# Shaping a minibinder against a periplasmic heavy metal sensor

The target is a periplasmic heavy metal sensor from Salinimicrobium catena.

Target sequence: MKPTKKLKLIFFTLFTLFTGSMAFSQAVGQPEPTRDLEMQVGREVARWEDELSLRAKQAALMERKYIEFALKREEVLKTDIPQETKIKQLVALKLQETRDMRDILTGPQYERYLELLEAEADE

Starting binder: DDVDDDDFSEDDVDVITSKVLAVRAAIKAARAAAGGDGDDDDDEEERILYILLRYLSVIVAAYLRKRARRQ

Nothing here was measured: every structure and every effect on binding is a computed prediction.

## Where the binder's helices meet the target

In silico, the mutant D6Y/E10Q/L56I should raise affinity for the target. In the binder's second helix, Leu56 rests against the target's Leu90, Val91 and Lys94. Isoleucine, just as greasy but branched nearer the backbone, keeps Val91 and Lys94, while binder Leu49 picks up target Lys86. Position 6 stays clear of the target, and position 10 only grazes Lys88. The contacts single out no cause, and all three mutations carry forward as the incumbent.

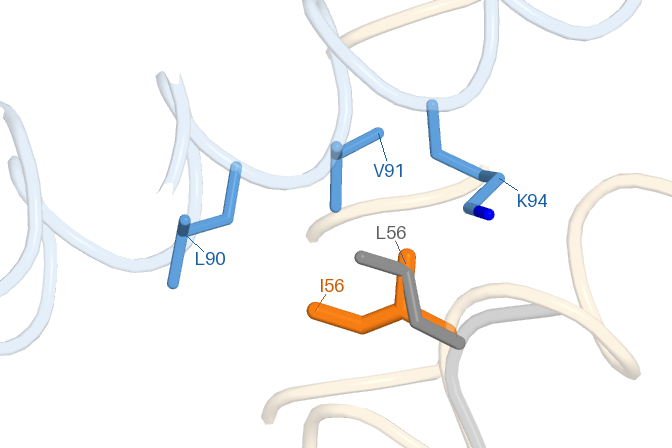
L56I beside target Leu90, Val91 and Lys94, with the old side chain gray, the new one orange and the target's residues blue. These views use one predicted model apiece and draw its polar contacts as dashes; a bond that most other predictions lack is treated as absent in the text.

Computed against the incumbent, Y6N/V13F/E45F is strongly negative for binding. Val13, in the binder's first helix, sits against the target's Lys88 and Ala92. Phenylalanine trades Lys88 for Val91 and Leu95, and binder Asp14 loses its salt bridge to Lys88, so the ring may be too bulky here. Phe45 settles against target Gln83, Lys86 and Ile87, and Asn6 brushes Arg102, but extra contact does not rescue the mutant.

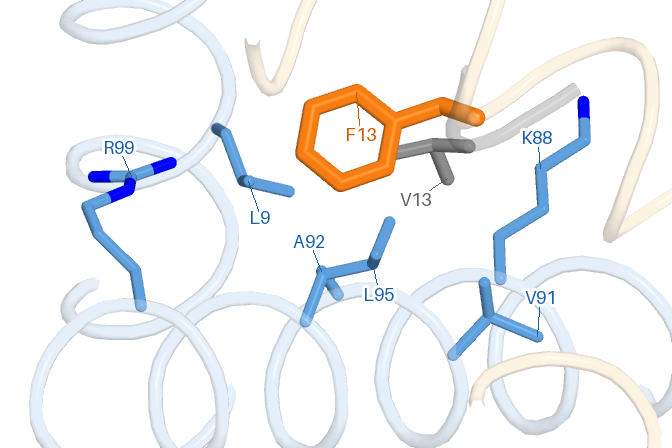
V13F among target Lys88, Val91, Ala92 and Leu95.

Think of L21H/Y50T/A62H as a predicted downgrade to binding. His21 keeps leucine's partners, target Glu84 and Ile87, but offers them a more polar surface. Thr50 leaves the target's Phe12 and Leu77 for Phe11 and Leu14, and His62 adds a hydrogen bond to Glu118. Weaker hydrophobic packing may outweigh that new bond.

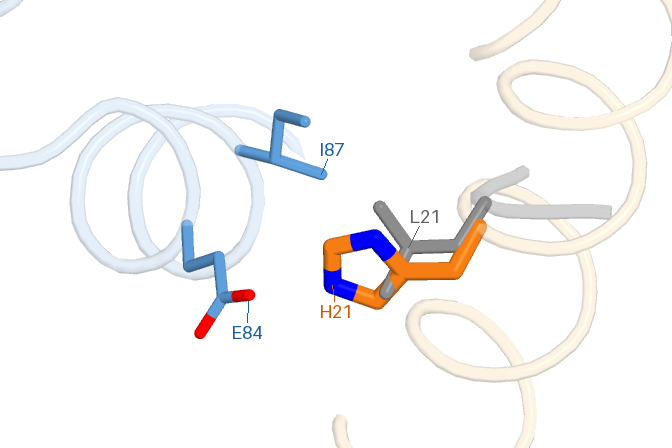
L21H next to target Glu84 and Ile87.

## The second helix and the leading loop

With D7N/L52P/I56H, the binder is expected to hold the target much less firmly. Leu52 leans on the target's Ile87, whereas proline makes no lasting contact and may distort the helix. His56 gives up target Val91 and Lys94 for Leu90, bringing a polar ring into greasy surroundings. In the binder's leading loop, Asn7 just swaps a glancing touch on target Arg102 for one on Arg99.

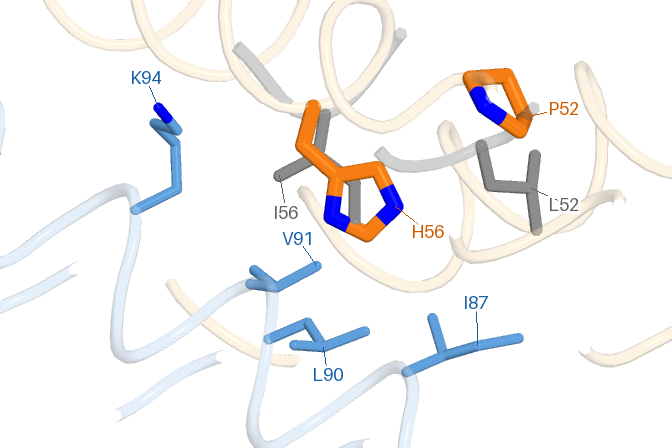
I56H and L52P with target Ile87, Leu90, Val91 and Lys94.

In silico, D7Y/L21A/V58I/R65E should sharply lower affinity. Binder Arg65 forms a salt bridge with the target's Glu118, but glutamate puts a negative charge beside both Glu115 and Glu118, probably turning attraction into repulsion. Ala21 is too short to reach target Glu84 and Ile87. Ile58 keeps Glu120 and Ala121 but loses Glu118, and Tyr7 only skims Arg99.

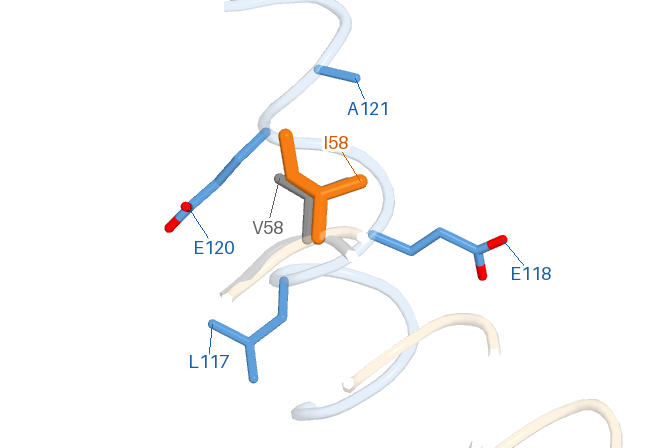
V58I near target Leu117, Glu118, Glu120 and Ala121.

The computed outcome for V13F/L49F/V60E/A62L is far worse binding than the incumbent's. No reliable bound arrangement emerges, so only the old contacts offer clues. Val60 lies against the target's Lys94, Leu95 and Thr98, where a charge could be costly to bury. Leu49 nestles among Leu77, Lys86 and Leu90, and Ala62 against Glu118. Larger side chains might crowd either site, as might Phe13 at its own.

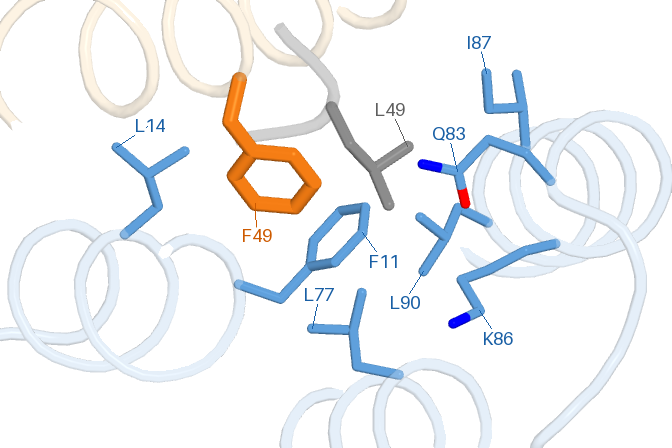
L49F with target Leu77, Gln83, Lys86, Ile87 and Leu90.

Count E45Q/V58W/V60T/A61E as a large predicted downgrade. Ala61 fits against the target's Leu117 and Glu118; glutamate leaves Glu118 and forms a salt bridge with Lys94. Trp58 retains only Ala121, Thr60 loses Thr98, and Gln45 moves onto Gln83. Binder Ile56, Ala62 and Leu64 also shed contacts, suggesting that larger side chains at 58 and 61 unseat the helix, new salt bridge notwithstanding.

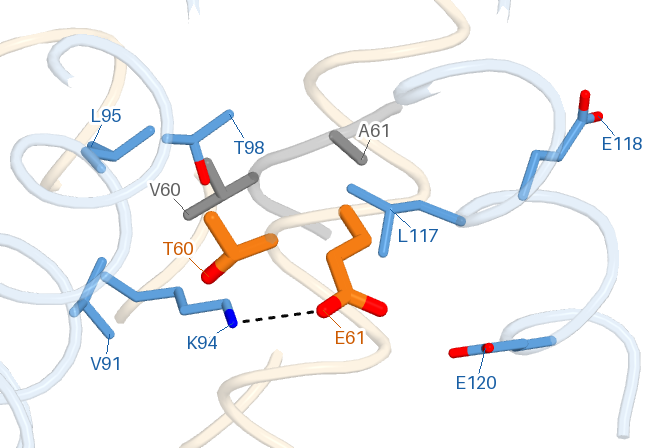
A61E and V60T with target Lys94, Leu95, Thr98, Leu117 and Glu118.

With D7W/L21H/D43W/R47T, the modelled grip is much weaker. The binder shifts on the target, and Trp7 lands on Val91 and Leu95, where aspartate had only grazed Arg102. Binder Phe8 loses Leu95, His21 comes away from Glu84 and Ile87, and the salt bridge from binder Asp14 to Lys88 breaks. Positions 43 and 47 stay off the interface. The tryptophan may be competing for a patch the binder already covers.

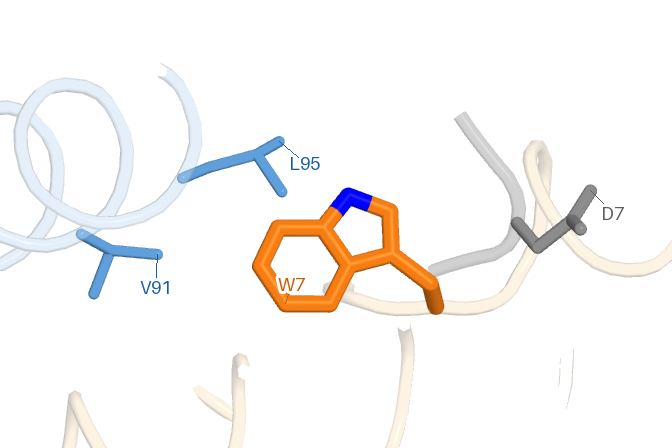
D7W by target Val91 and Leu95, with the old binder overlaid on the new pose.

## Around the target's Ala92, Lys94 and Leu95

In silico, D2P/F8I/V13I/R69A should raise affinity. In the leading loop, Ile8 keeps phenylalanine's contacts with target Leu95 and Gln96 and adds Arg99. Ile13 keeps Lys88 and Ala92, extending valine by one carbon while preserving its branching. Positions 2 and 69 have no lasting target contact before or after. A snugger fit from the isoleucines is plausible, though neither is tested alone. All four mutations carry forward in the new incumbent.

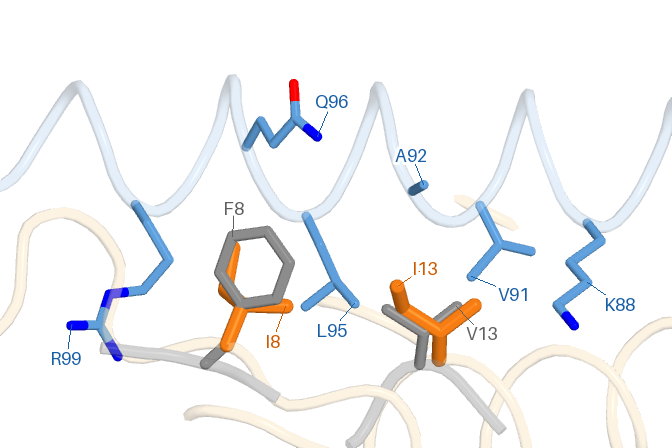
V13I and F8I with target Lys88, Ala92, Leu95, Gln96 and Arg99.

Computed against that incumbent, G36N/Y55K/S57P is about flat for binding, so it is not kept. Positions 36 and 55 remain off the interface, and Pro57 touches the target's Lys94 as serine did. Binder Val20 and Leu53 gain contacts while Leu49 and Tyr50 lose some. Proline often disrupts a helix, and the contacts do not explain its apparent tolerance here.

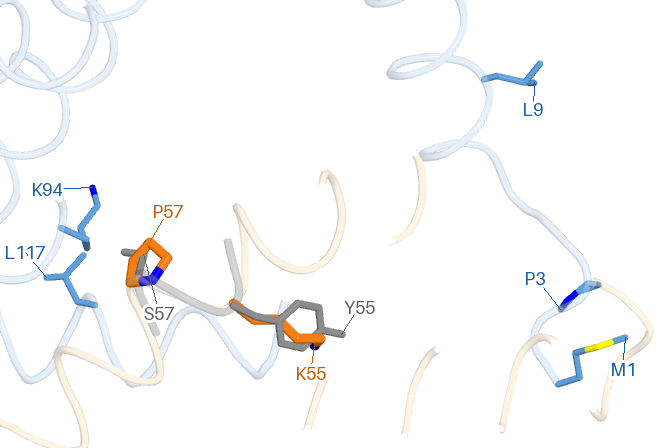
S57P and Y55K with target Leu9, Lys94 and Leu117.

Think of I51V/I56M/V58S/A61V as a downgrade to predicted binding. Met56 adds the target's Leu90 to Val91 and Lys94, and Val61 adds Leu114 to Leu117 and Glu118. However, the smaller, polar Ser58 loses Glu118, as does binder Ala62. Position 51 stays out of contact. The end of the helix may sit less well, even though some side chains reach farther.

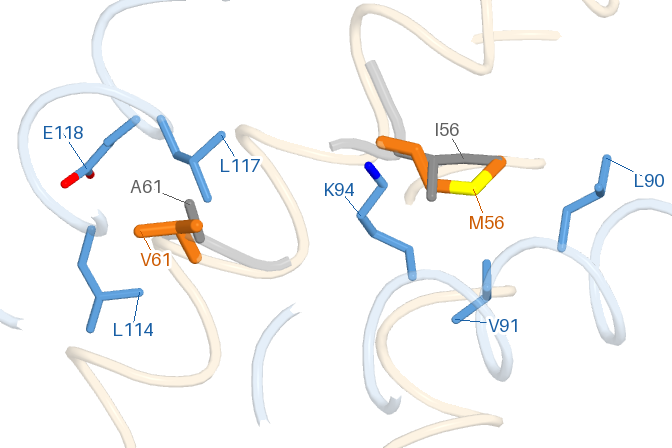
A61V and I56M with target Leu90, Val91, Lys94, Leu114, Leu117 and Glu118.

With Q10E/Y50Q/Y55K/S57P, the binder is predicted to hold the target about as firmly, and the incumbent stays. Glu10 turns a passing touch on the target's Lys88 into a salt bridge, while Gln50 drops tyrosine's contact with Leu77. Lys55 again makes no lasting contact, and Pro57 still meets Lys94. The gain and loss may cancel, or both may matter little.

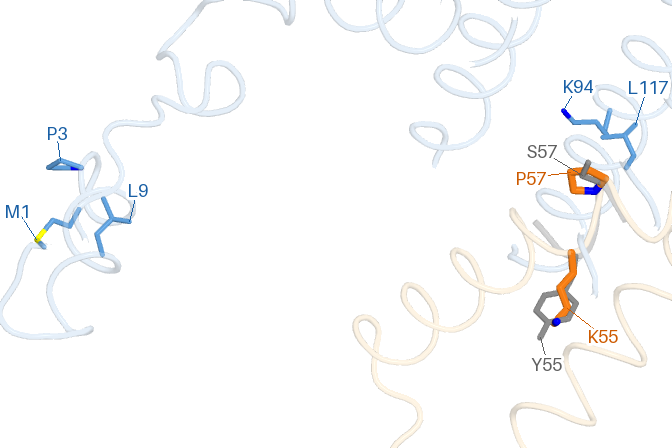
S57P and Y55K with target Met1, Pro3, Leu9, Lys94 and Leu117.

## Around the target's Ile87 and Glu118

In silico, I13L/V20N/I51F/R65A should greatly lower affinity. The complex cannot be modelled with confidence, so any explanation rests on the incumbent. Asn20 replaces a greasy contact on the target's Ile87 with a polar amide, and Ala65 cannot form arginine's salt bridge with Glu118. Leu13 changes the shape facing Lys88 and Ala92, while position 51 had no lasting contact to lose.

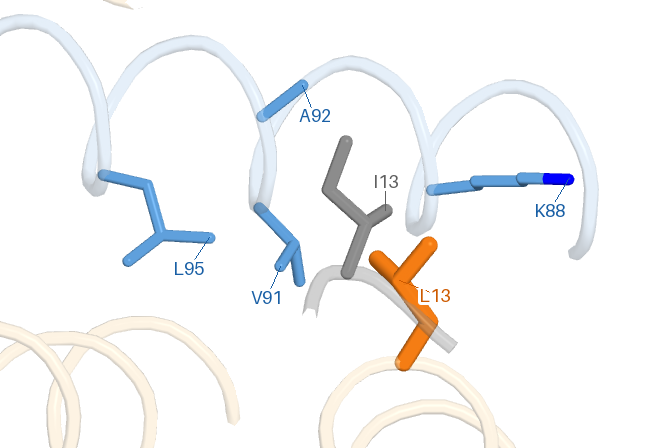
I13L, overlaid on the earlier design's pose, with target Lys88, Val91, Ala92 and Leu95.

The computed result for V20E/L52E/R54D/I56F is strongly negative for binding, and the binder's placement is again uncertain. Val20 and Leu52 both cover the target's Ile87 in the incumbent, and glutamates are likely poor partners for that hydrophobic side chain. Asp54 shortens and reverses the charge of a residue resting on target Phe12, and Phe56 may crowd Val91 and Lys94.

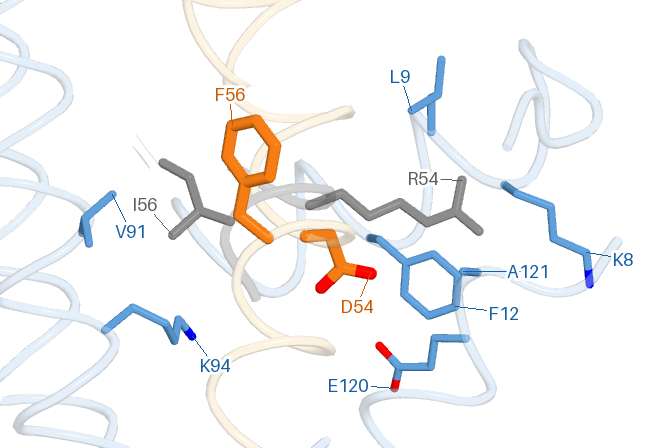
R54D and I56F, overlaid on the earlier design's pose, with target Phe12, Val91 and Lys94.

Consider V20L/L49N/R65Q a predicted step down in binding. Leu20 preserves the contact with target Ile87. Asn49 keeps Leu77 and forms a hydrogen bond to Gln83, but abandons Lys86 and Leu90. Neutral Gln65 retains Leu114 while losing Glu115 and the Glu118 salt bridge. The new hydrogen bond probably cannot repay the lost packing and charge pairing.

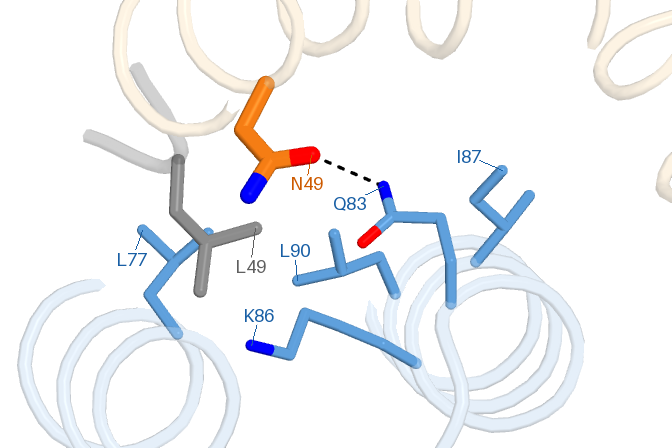
L49N among target Leu77, Gln83, Lys86, Ile87 and Leu90.

With D7Y/D12F/T17Y/V20W, the binder's predicted hold is far looser. Its position shifts: Tyr17 meets the target's Glu84 and Ile87 where threonine met Lys88, and Trp20 spreads from Ile87 onto Gln83. Binder Phe12 reaches Val91, where aspartate had only brushed Leu95. Tyr7 loses the salt bridge that Asp7 makes with target Arg99 in this incumbent, and binder Asp14 leaves Lys88 to sit near the like-charged Glu84. The rings appear to push the first helix out of register.

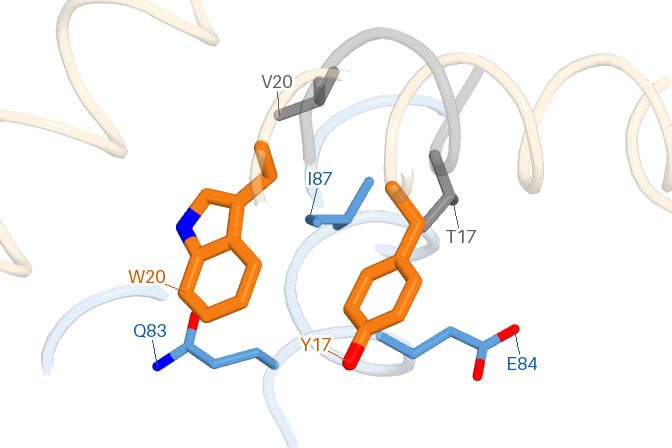
T17Y and V20W with target Gln83, Glu84 and Ile87, the old binder overlaid on the new pose.

## What this target wants from a binder

The best design overall combines D6Y/E10Q/L56I with D2P/F8I/V13I/R69A. It has a confidently modelled interface and is predicted to bind better than the starting binder.

Final binder: DPVDDYDISQDDIDVITSKVLAVRAAIKAARAAAGGDGDDDDDEEERILYILLRYISVIVAAYLRKRAARQ

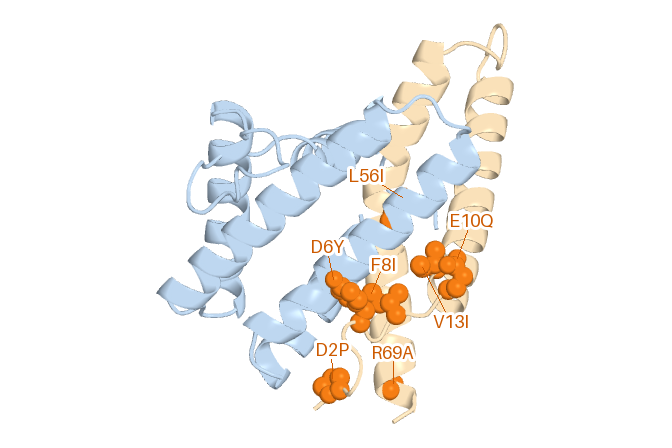
The final complex, with the target pale blue, the binder pale orange and side chains that differ from the start as orange spheres.

Mutations always came in groups, so preferences at single positions are inferences. The predictions favor medium-sized aliphatic side chains along the target's Ile87, Leu90, Val91, Ala92 and Leu95. In the binder, that means isoleucine at 8, 13, 16 and 56, valine at 20 and 60, and leucine at 21, 49, 52, 53 and 64. Near the target's Leu117, Glu118 and Ala121, they favor compact residues: Val58, Ala61 and Ala62.

Around that core, the predictions favor matching charges, with binder Asp7 facing target Arg99, Asp14 facing Lys88, and Arg65 facing Glu118. Binder positions 36, 55 and 57 look more forgiving.

They argue against large rings at binder positions 7, 13, 17, 20 and 58, polar or charged replacements in the greasy core, and an acid at 65. An added contact or salt bridge is no guarantee of better predicted binding, especially when it comes with losses in the existing fit.